Engineer: A histidine on a helix of the target, a Rap1a immunity protein domain-containing protein from Vibrio, meets several side chains from one antibody loop.

The target sequence is: MMKKWIVLGLATLCSYSALASNQTTGGQLAIWCQAGPLSKPHNARLEGGCNGYLMGFIESHGFSQAQGNAALFCIPDSVSQTERVQTYIDFIKKNPEFKETSRIHAVTTALMRAYPCPVQKQMR

The starting antibody Fv is: VH: EVQLVESGGGLVQPGGSLRLSCATSGYTYNFFALHWMRQAPGKGLEWVAGIFPLFGSTSYADSVKGRFTISVDKSKNTLYLQMNSLRAEDTAVYYCARQARPTEDQPGFTTDVWGQGTLVTVSS VL: DIQMTQSPSSLSASVGDRVTITCRASQDIDKYLNWYQQKPGKAPKLLIYYANNLQSGVPSRFSGSGSGTDYTLTISSLQPEDFATYYCQQDLRYSLTFGAGTKVEIK

Predicted starting complex, target first:
């Protein structure tokens, strides 16, 4: 009896959150990623937002892959976090239409293009 | 093998509406994108609209913005193009096409599978 | 939008000739360029992807080259079945654009 009601409540909250339309855009993330020490002005809070998002997204993707899901991209171990950030900045400069998409769409596309998987690791 | 089959073309008066369908034999979640292209009689190929099934994001050519709506029903693996406020210049064969995800051996988001086309005629 | 300028608009050639079709992008597209063949009443067929990769099942007489803004499709020895219209198309951006096409007529 009690477990049934708790499950219903959680499902309702998850559905509401998943439908929210106010998402950070690819352009907003690119602004954050360009706020590093050499920018004027430097903004450590925005830079931290960029690094935090990219690190979290990539780790979550790796966790999903470890659970048996196909990878969308395959970043070599030799590619540093600084290189991943620069890859994203360059992608948005070349592809300004992704400034208006969600940041997850923009980041996923950037990483798939820059770091395609081997055929045997390709998603099904 | 992925196959695409368009339907829903026909004769319609200016200002009218028509919905095109594209049945896919592949699971649309596995595609990078699905597109509608068109070709007016005796003319070249023109991109009309695209959708990214993973993200639900859409994009439109300026000539059709506000009049056309692209959508996917993932449960039916079917791509749609809702065309409203049709004009004579919308007369064309309409093709659907899928854009594949990149691999190390096939870089880029290749548009490799096309349907046979369906004719839309907008005439009094 | 990225403009794709294709030339020539048409050409006539004999069987066995080497045919070259060019495509210029309005900005650097980093080899994200495809070539299609289209015969009358048929859907376009992919020939070349990512500037210089031959699609499976396409005869080896077709080749692609180029980088940056300038790209070329070459047919090394034209065959009677190569009578068609050829299109270049960029896929650097998700708003795809095509060249105007080159009609190849065999004489």
């Amino acid at each position: 009896m009690m477990k049934k009601w708790i499950v219903l409540g959680l499902a309702t909250l998850c559905s509401y959150s998943a439908l929210a339309s106010n998402q950070t855009t690819g352009g907003q993330l690119a602004i954050w990623c360009q706020a590093g020490p050499l920018s004027k002005p430097h903004n450590a809070r925005l830079e931290g937002g960029c690094n935090g998002y990219l690190m979290g997204f990539i780790e979550s993707h790796g966790f999903s892959q470890a659970q048996g899901n196909a990878a969308l991209f395959c970043i070599p171990d030799s590619v540093s976090q600084t290189e991943r950030v620069q890859t994203y900045i360059d992608f948005i400069k070349k592809n300004p239409e992704f400034k208006e998409t969600s940041r997850i769409h923009a980041v996923t596309t950037a990483l798939m293009r820059a770091y395609p998987c081997p055929v045997q690791k390709q998603m099904r | 093998e992925v196959q695409l089959v368009e339907s829903g073309g026909g004769l319609v008066q200016p200002g009218g509406s028509l919905r095109l369908s594209c049945a896919t034999s592949g699971y649309t979640y596995n595609f990078f994108a699905l597109h509608w292209m068109r070709q007016a009689p005796g003319k070249g190929l023109e991109w009309v609209a695209g959708i990214f099934p993973l993200f639900g994001s859409t994009s439109y050519a300026d000539s059709v913005k506000g009049r056309f709506t692209i959508s996917v029903d993932k449960s039916k693996n079917t791509l749609y193009l809702q065309m409203n406020s049709l004009r004579a210049e919308d007369t064309a064969v309409y093709y659907c096409a899928r854009q594949a995800r990149p691999t190390e051996d096939q870089p880029g988001f290749t548009t490799d599978v096309w349907g046979q086309g369906t004719l839309v005629t907008v005439s009094s | 939008d990225i403009q794709m300028t294709q030339s020539p608009s048409s050409l006539s050639a004999s069987v066995g000739d080497r045919v070259t079709i060019t495509c210029r992008a309005s900005q650097d597209i980093d080899k994200y360029l495809n070539w299609y063949q289209q015969k009358p009443g048929k859907a376009p067929k992919l020939l070349i992807y990512y500037a210089n990769n031959l699609q499976s099942g396409v005869p080896s007489r077709f080749s692609g080259s180029g980088s940056g803004t300038d790209y070329t499709l070459t047919i090394s020895s034209l065959q009677p079945e190569d009578f068609a219209t050829y299109y270049c198309q960029q896929d650097l951006r998700y708003s795809l654009t095509f060249g105007a096409g080159t009609k190849v007529e065999i004489k």

Analyst: The structures and binding effects are all predictions, so experiments might disagree. Numbering runs sequentially along each chain, and residues marked heavy-chain or light-chain belong to the antibody.

Engineer: Should light-chain Tyr32 to Arg, in CDR-L1, be avoided?

Analyst: Yes, predicted binding drops. The tyrosine rests against target Arg113. Arginine keeps that contact but brings like charges together, which probably explains the loss.

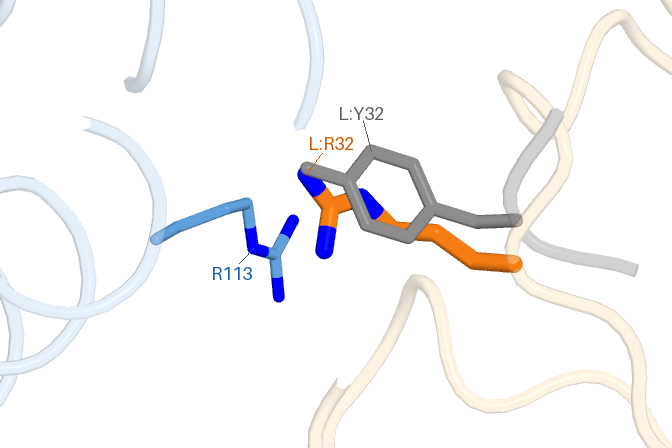
Light-chain Tyr32 (gray) to Arg (orange), with target Arg113 in blue. Here and below, any dashes link polar atoms that lie close in one sampled model; the text counts only contacts that most of the models share.

Engineer: Suppose the baseline, our best design so far, acquires light-chain Asp30 to Ser, Arg93 to Lys and Ser95 to Asp. Which way does binding move?

Analyst: Sharply downward in the predictions, with no reliable bound structure. Originally Asp30 forms a salt bridge with target Lys94, while Arg93 touches target Glu97 and Ser95 hydrogen-bonds to it. Losing the bridge or placing an acid near Glu97 could hurt, but the effects are inseparable.

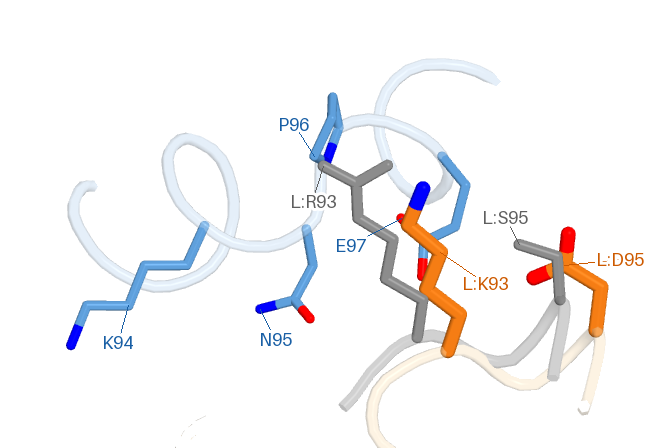
Light-chain Arg93 to Lys and Ser95 to Asp, with target Lys94 through Glu97.

Engineer: Does binding survive heavy-chain Phe52 to Leu, in CDR-H2, intact?

Analyst: No, it is predicted to weaken greatly, leaving the pose uncertain. The phenylalanine lies against target His105, and leucine may lack the flat surface that suits a histidine ring.

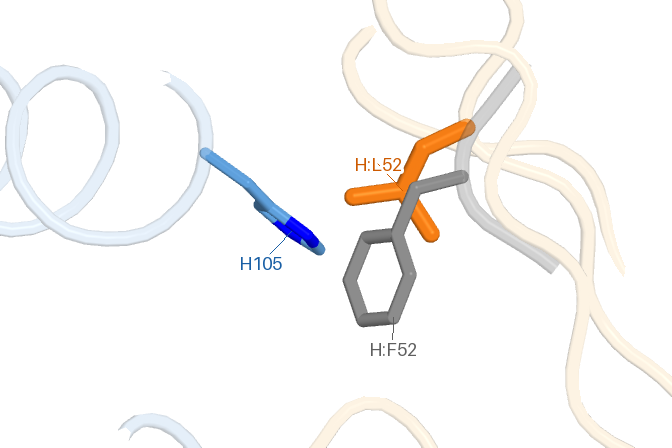
Heavy-chain Phe52 to Leu, with target His105.

Engineer: Should heavy-chain Phe55 to His be avoided?

Analyst: Yes, computed binding drops steeply, with no dependable pose. Phe55 covers target Ile104, His105 and Thr108, a patch that probably suits a smaller, more polar ring poorly.

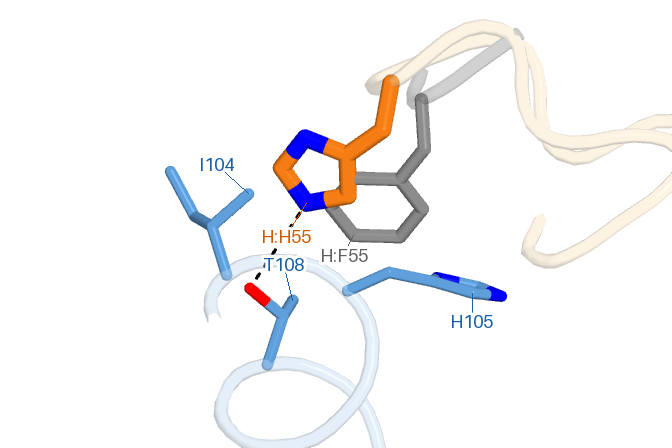
Heavy-chain Phe55 to His, with target Ile104, His105 and Thr108.

Engineer: Where would heavy-chain Ser57 to Leu take binding?

Analyst: Far downward, by prediction, and the complex becomes uncertain. Serine hydrogen-bonds to target His105. Leucine has no hydroxyl and may also crowd the site.

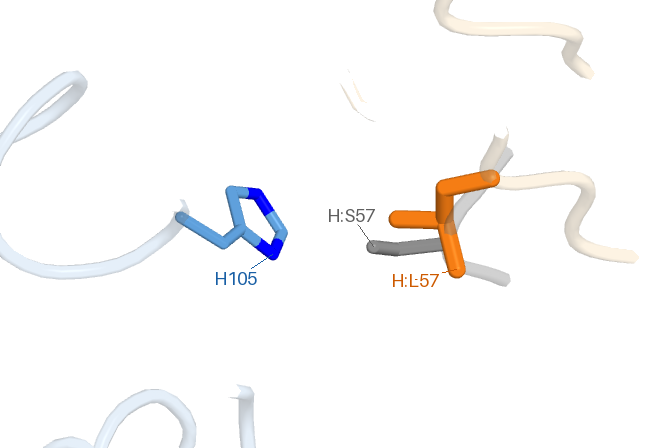
Heavy-chain Ser57 to Leu, with target His105.

Engineer: Does binding survive heavy-chain Phe55 to Tyr intact?

Analyst: No, modelled binding weakens. The ring still meets target His105 and Thr108 but loses Ile104, suggesting that the hydroxyl fits poorly by that nonpolar side chain.

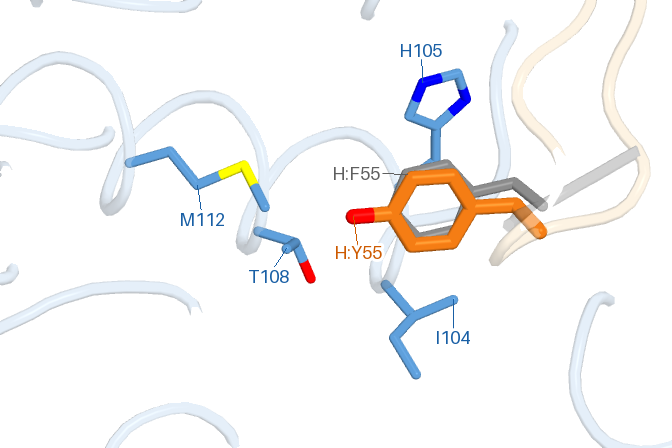
Heavy-chain Phe55 to Tyr, with target Ile104, His105, Thr108 and Met112.

Engineer: Is heavy-chain Phe109 to Met, in CDR-H3, a mutation to avoid?

Analyst: Yes, expected binding falls sharply, and no trustworthy pose emerges. Phe109 spans target Thr109, Met112 and Arg113. A flexible methionine probably cannot replace that broad ring.

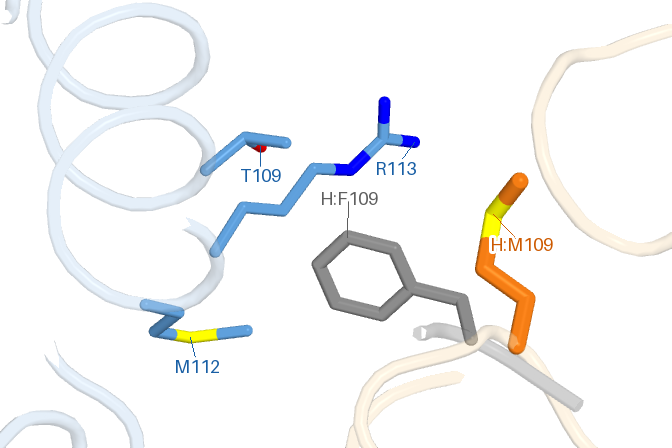
Heavy-chain Phe109 to Met, with target Thr109, Met112 and Arg113.

Engineer: If the baseline acquires heavy-chain Ser57 to Thr, which way does binding go?

Analyst: Upward, the predictions say, making this the new baseline. Threonine keeps the hydrogen bond to target His105 and also packs against it, plausibly through its extra methyl group.

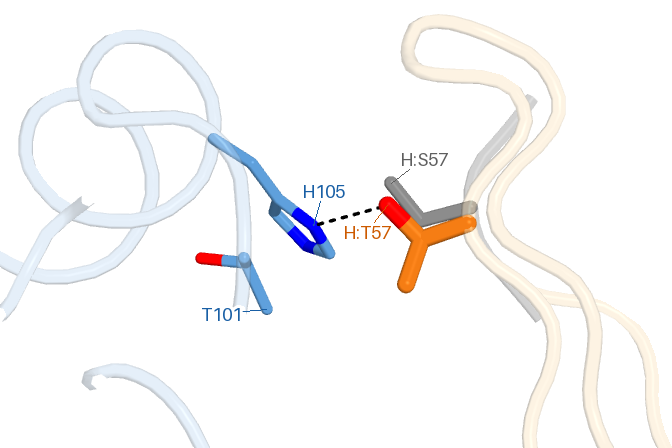
Heavy-chain Ser57 to Thr, with target Thr101 and His105.

Engineer: Does binding withstand heavy-chain Phe109 to Thr with light-chain Tyr32 to Gln and Tyr94 to Arg?

Analyst: No, predicted binding weakens greatly. Arg94 gains a salt bridge to target Glu97, but heavy-chain position 109 loses its hold on target Thr109, Met112 and Arg113, and Gln32 only grazes that arginine. The lost packing may outweigh the new bridge.

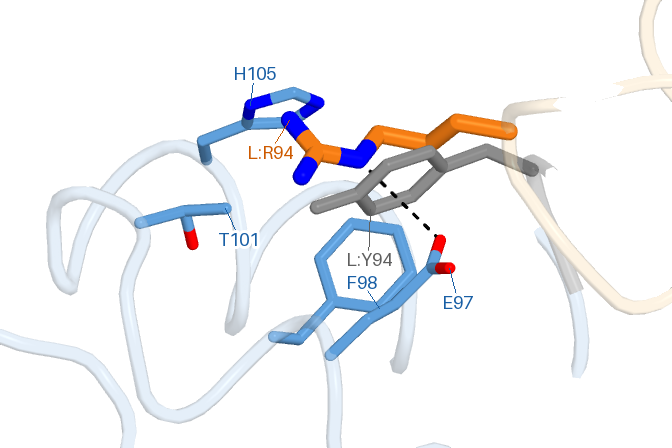
Light-chain Tyr94 to Arg, with target Glu97, Phe98, Thr101 and His105.

Engineer: Should we avoid combining heavy-chain Tyr29 to Trp and Phe52 to Gly with light-chain Tyr32 to Leu?

Analyst: Yes, computed binding plunges, with no convincing pose. Tyr29 has no stable contact to lose, whereas the other mutations remove rings from target His105 and Arg113. Those are plausible causes, though neither is isolated here.

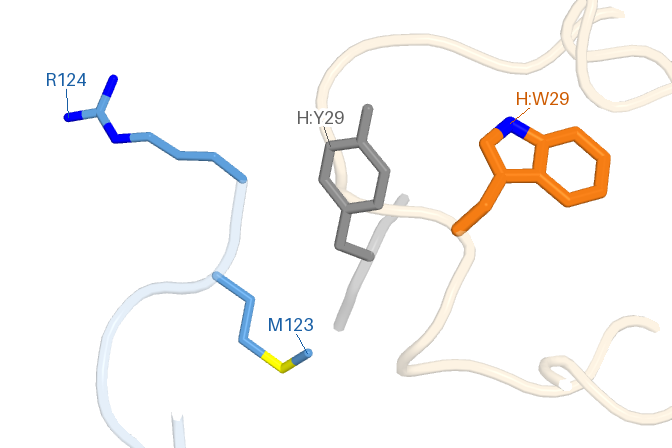
Heavy-chain Tyr29 to Trp, with the variant laid onto the earlier pose and target Met123 and Arg124 drawn.

Engineer: Imagine heavy-chain Phe52 to Trp and Glu104 to Thr, plus light-chain Tyr94 to Phe. Where does binding move?

Analyst: Upward in the predictions, and all three join the baseline. Trp52 keeps a ring against target His105. Thr104 retains the backbone hydrogen bond to target Cys117 and adds contact with Pro116. Phe94 keeps its backbone bond to target Glu97 and now reaches Thr101 and His105, although light-chain Ser95 loses its bond to Glu97. No single mutation can claim the gain.

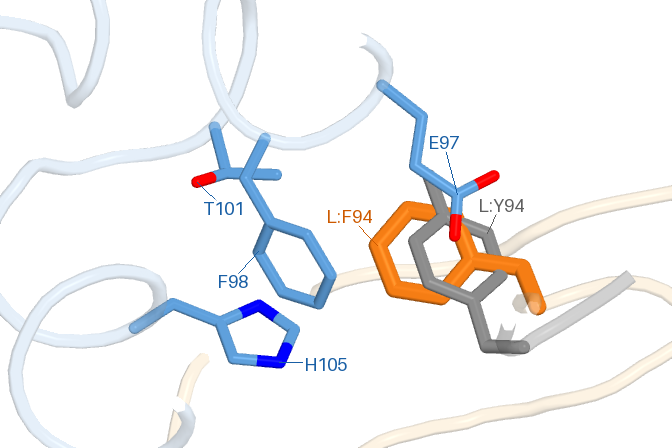
Light-chain Tyr94 to Phe, with target Glu97, Phe98, Thr101 and His105.

Engineer: Does binding survive heavy-chain Arg101 to Tyr?

Analyst: Yes, essentially intact as modelled, so the baseline stays. Either side chain rests on target Leu72 and Met112, suggesting that this CDR-H3 position offers surface more than charge.

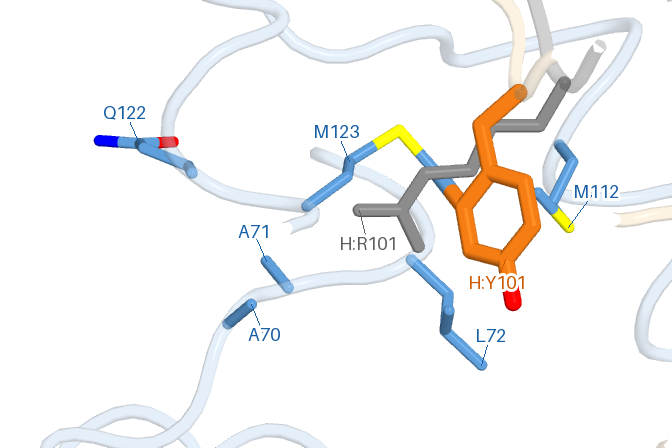
Heavy-chain Arg101 to Tyr, with target residues including Leu72 and Met112.

Engineer: Should a step combining heavy-chain Trp52 to Glu, Arg101 to Met and Thr104 to Tyr be avoided?

Analyst: Yes, predicted binding drops severely, and the pose is unresolved. The original residues meet target His105, Leu72 and Met112, and Pro116 through Pro118, respectively. Losing the ring at 52 fits earlier results, but the other mutations may contribute.

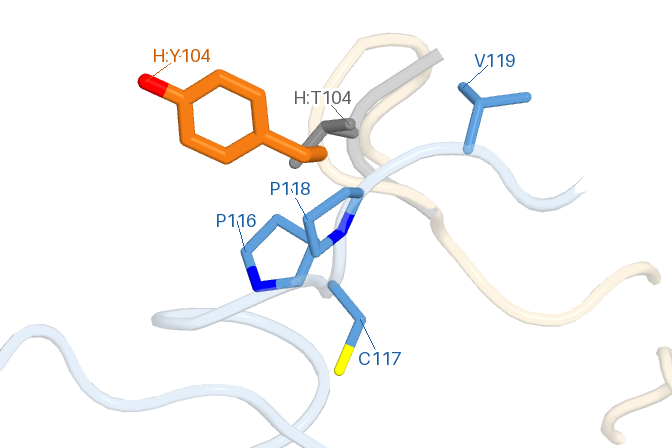
Heavy-chain Thr104 to Tyr, with target Pro116 through Val119.

Engineer: Which way would light-chain Ser95 to Pro move binding?

Analyst: Probably nowhere; the prediction stays flat and the baseline stands. Neither residue steadily touches the target. Nearby in CDR-L3, Leu92 gains a backbone bond to target Asn95, while some packing on target Glu97 and Phe98 disappears.

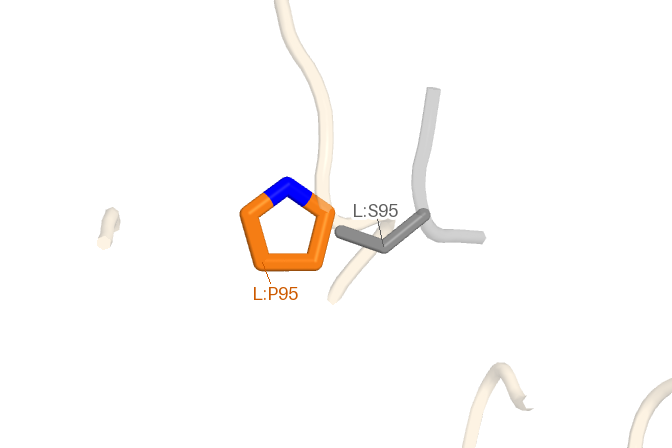
Light-chain Ser95 to Pro, with no target residue close enough to draw.

Engineer: Does binding come through heavy-chain Thr28 to Ile intact?

Analyst: Yes, it is computed to be about the same, and the mutation is not kept. Neither side chain at this CDR-H1 position makes a lasting target contact.

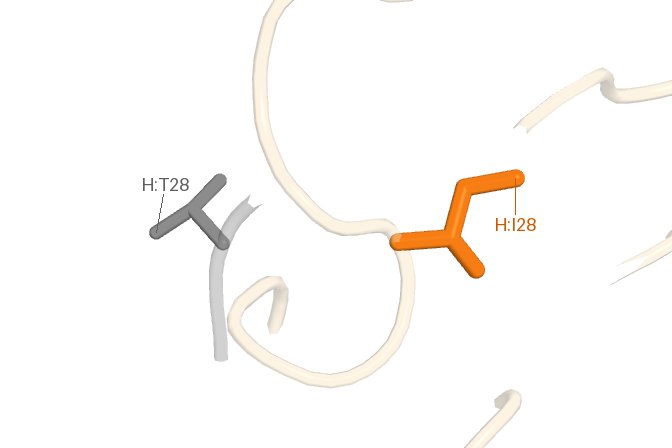
Heavy-chain Thr28 to Ile, with the old binder laid onto the new pose and no target residue in drawing range.

Engineer: Should heavy-chain Phe32 to Tyr and Leu54 to Tyr, with light-chain Asp91 to Gly, be avoided?

Analyst: Yes, expected binding drops. Gly91 gains a backbone bond to target Arg113, which aspartate only brushes, and position 54 has no steady contact either way. However, heavy-chain residues 32, 101 and 109 all lose target Met112. That may be the cost, though the responsible mutation is unclear.

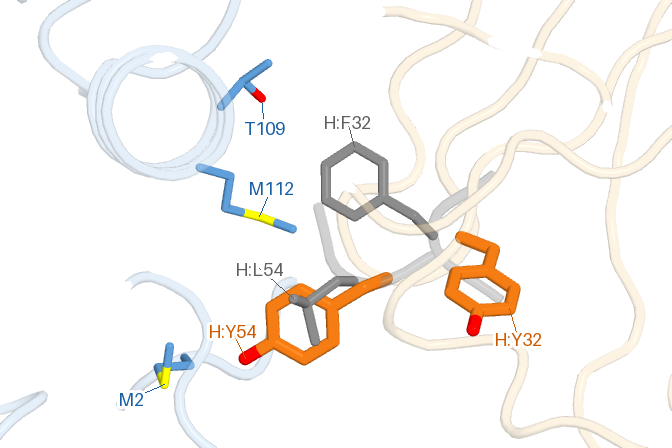
Heavy-chain Phe32 to Tyr and Leu54 to Tyr, with target Met2, Thr109 and Met112.

Engineer: If the baseline acquires heavy-chain Pro53 to Thr, where does binding go?

Analyst: Upward, by prediction, and the mutation is kept. Neither residue steadily contacts the target, so direct contacts do not explain it. Replacing proline may let CDR-H2 resettle: heavy-chain Trp52 gains target Phe98 and heavy-chain Leu54 gains target Leu72, although some contacts from other loops disappear.

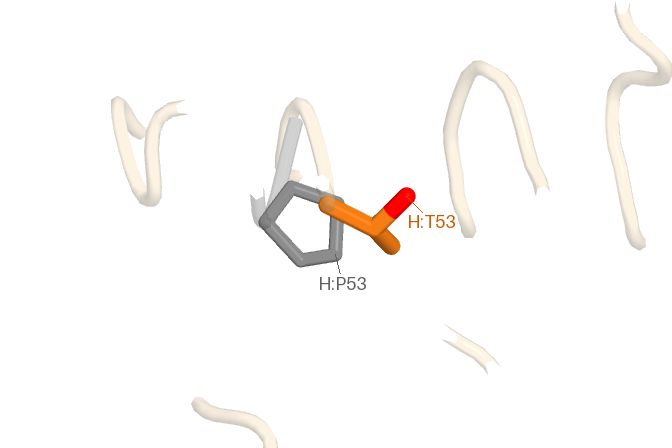
Heavy-chain Pro53 to Thr, with the old binder laid onto the new pose and no target residue near enough to show.

Engineer: Which design is best overall?

Analyst: The one carrying heavy-chain Phe52 to Trp, Pro53 to Thr, Ser57 to Thr and Glu104 to Thr, plus light-chain Tyr94 to Phe. It is predicted to bind far better than the start, with a confidently modelled interface.

Its sequence is: VH: EVQLVESGGGLVQPGGSLRLSCATSGYTYNFFALHWMRQAPGKGLEWVAGIWTLFGTTSYADSVKGRFTISVDKSKNTLYLQMNSLRAEDTAVYYCARQARPTTDQPGFTTDVWGQGTLVTVSS VL: DIQMTQSPSSLSASVGDRVTITCRASQDIDKYLNWYQQKPGKAPKLLIYYANNLQSGVPSRFSGSGSGTDYTLTISSLQPEDFATYYCQQDLRFSLTFGAGTKVEIK

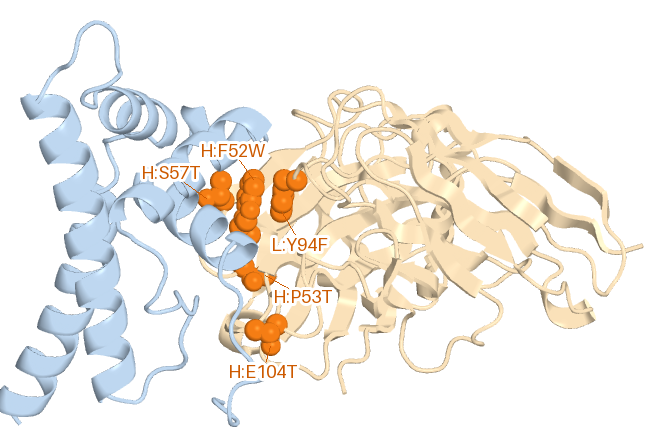
The whole final complex, with the target pale blue, the binder pale orange and side chains that differ from the start as orange spheres.

Engineer: What does this target want from a binder?

Analyst: Around target His105, the predictions favor an aromatic ring at heavy-chain 52, phenylalanine at 55 and a small hydroxyl-bearing residue, preferably threonine, at 57. They also prefer threonine to proline at 53.

Further along the helix, they favor heavy-chain Phe109 across target Thr109, Met112 and Arg113, with light-chain Tyr32 against that arginine. Backbone hydrogen bonds tie heavy-chain Thr104 to target Cys117 and light-chain Phe94 to target Glu97.

They disfavor removing the rings at heavy-chain 52 or 109, adding polarity at 55, placing leucine at 57 or putting positive charge beside target Arg113. Uncovering target Met112 also looks unfavorable.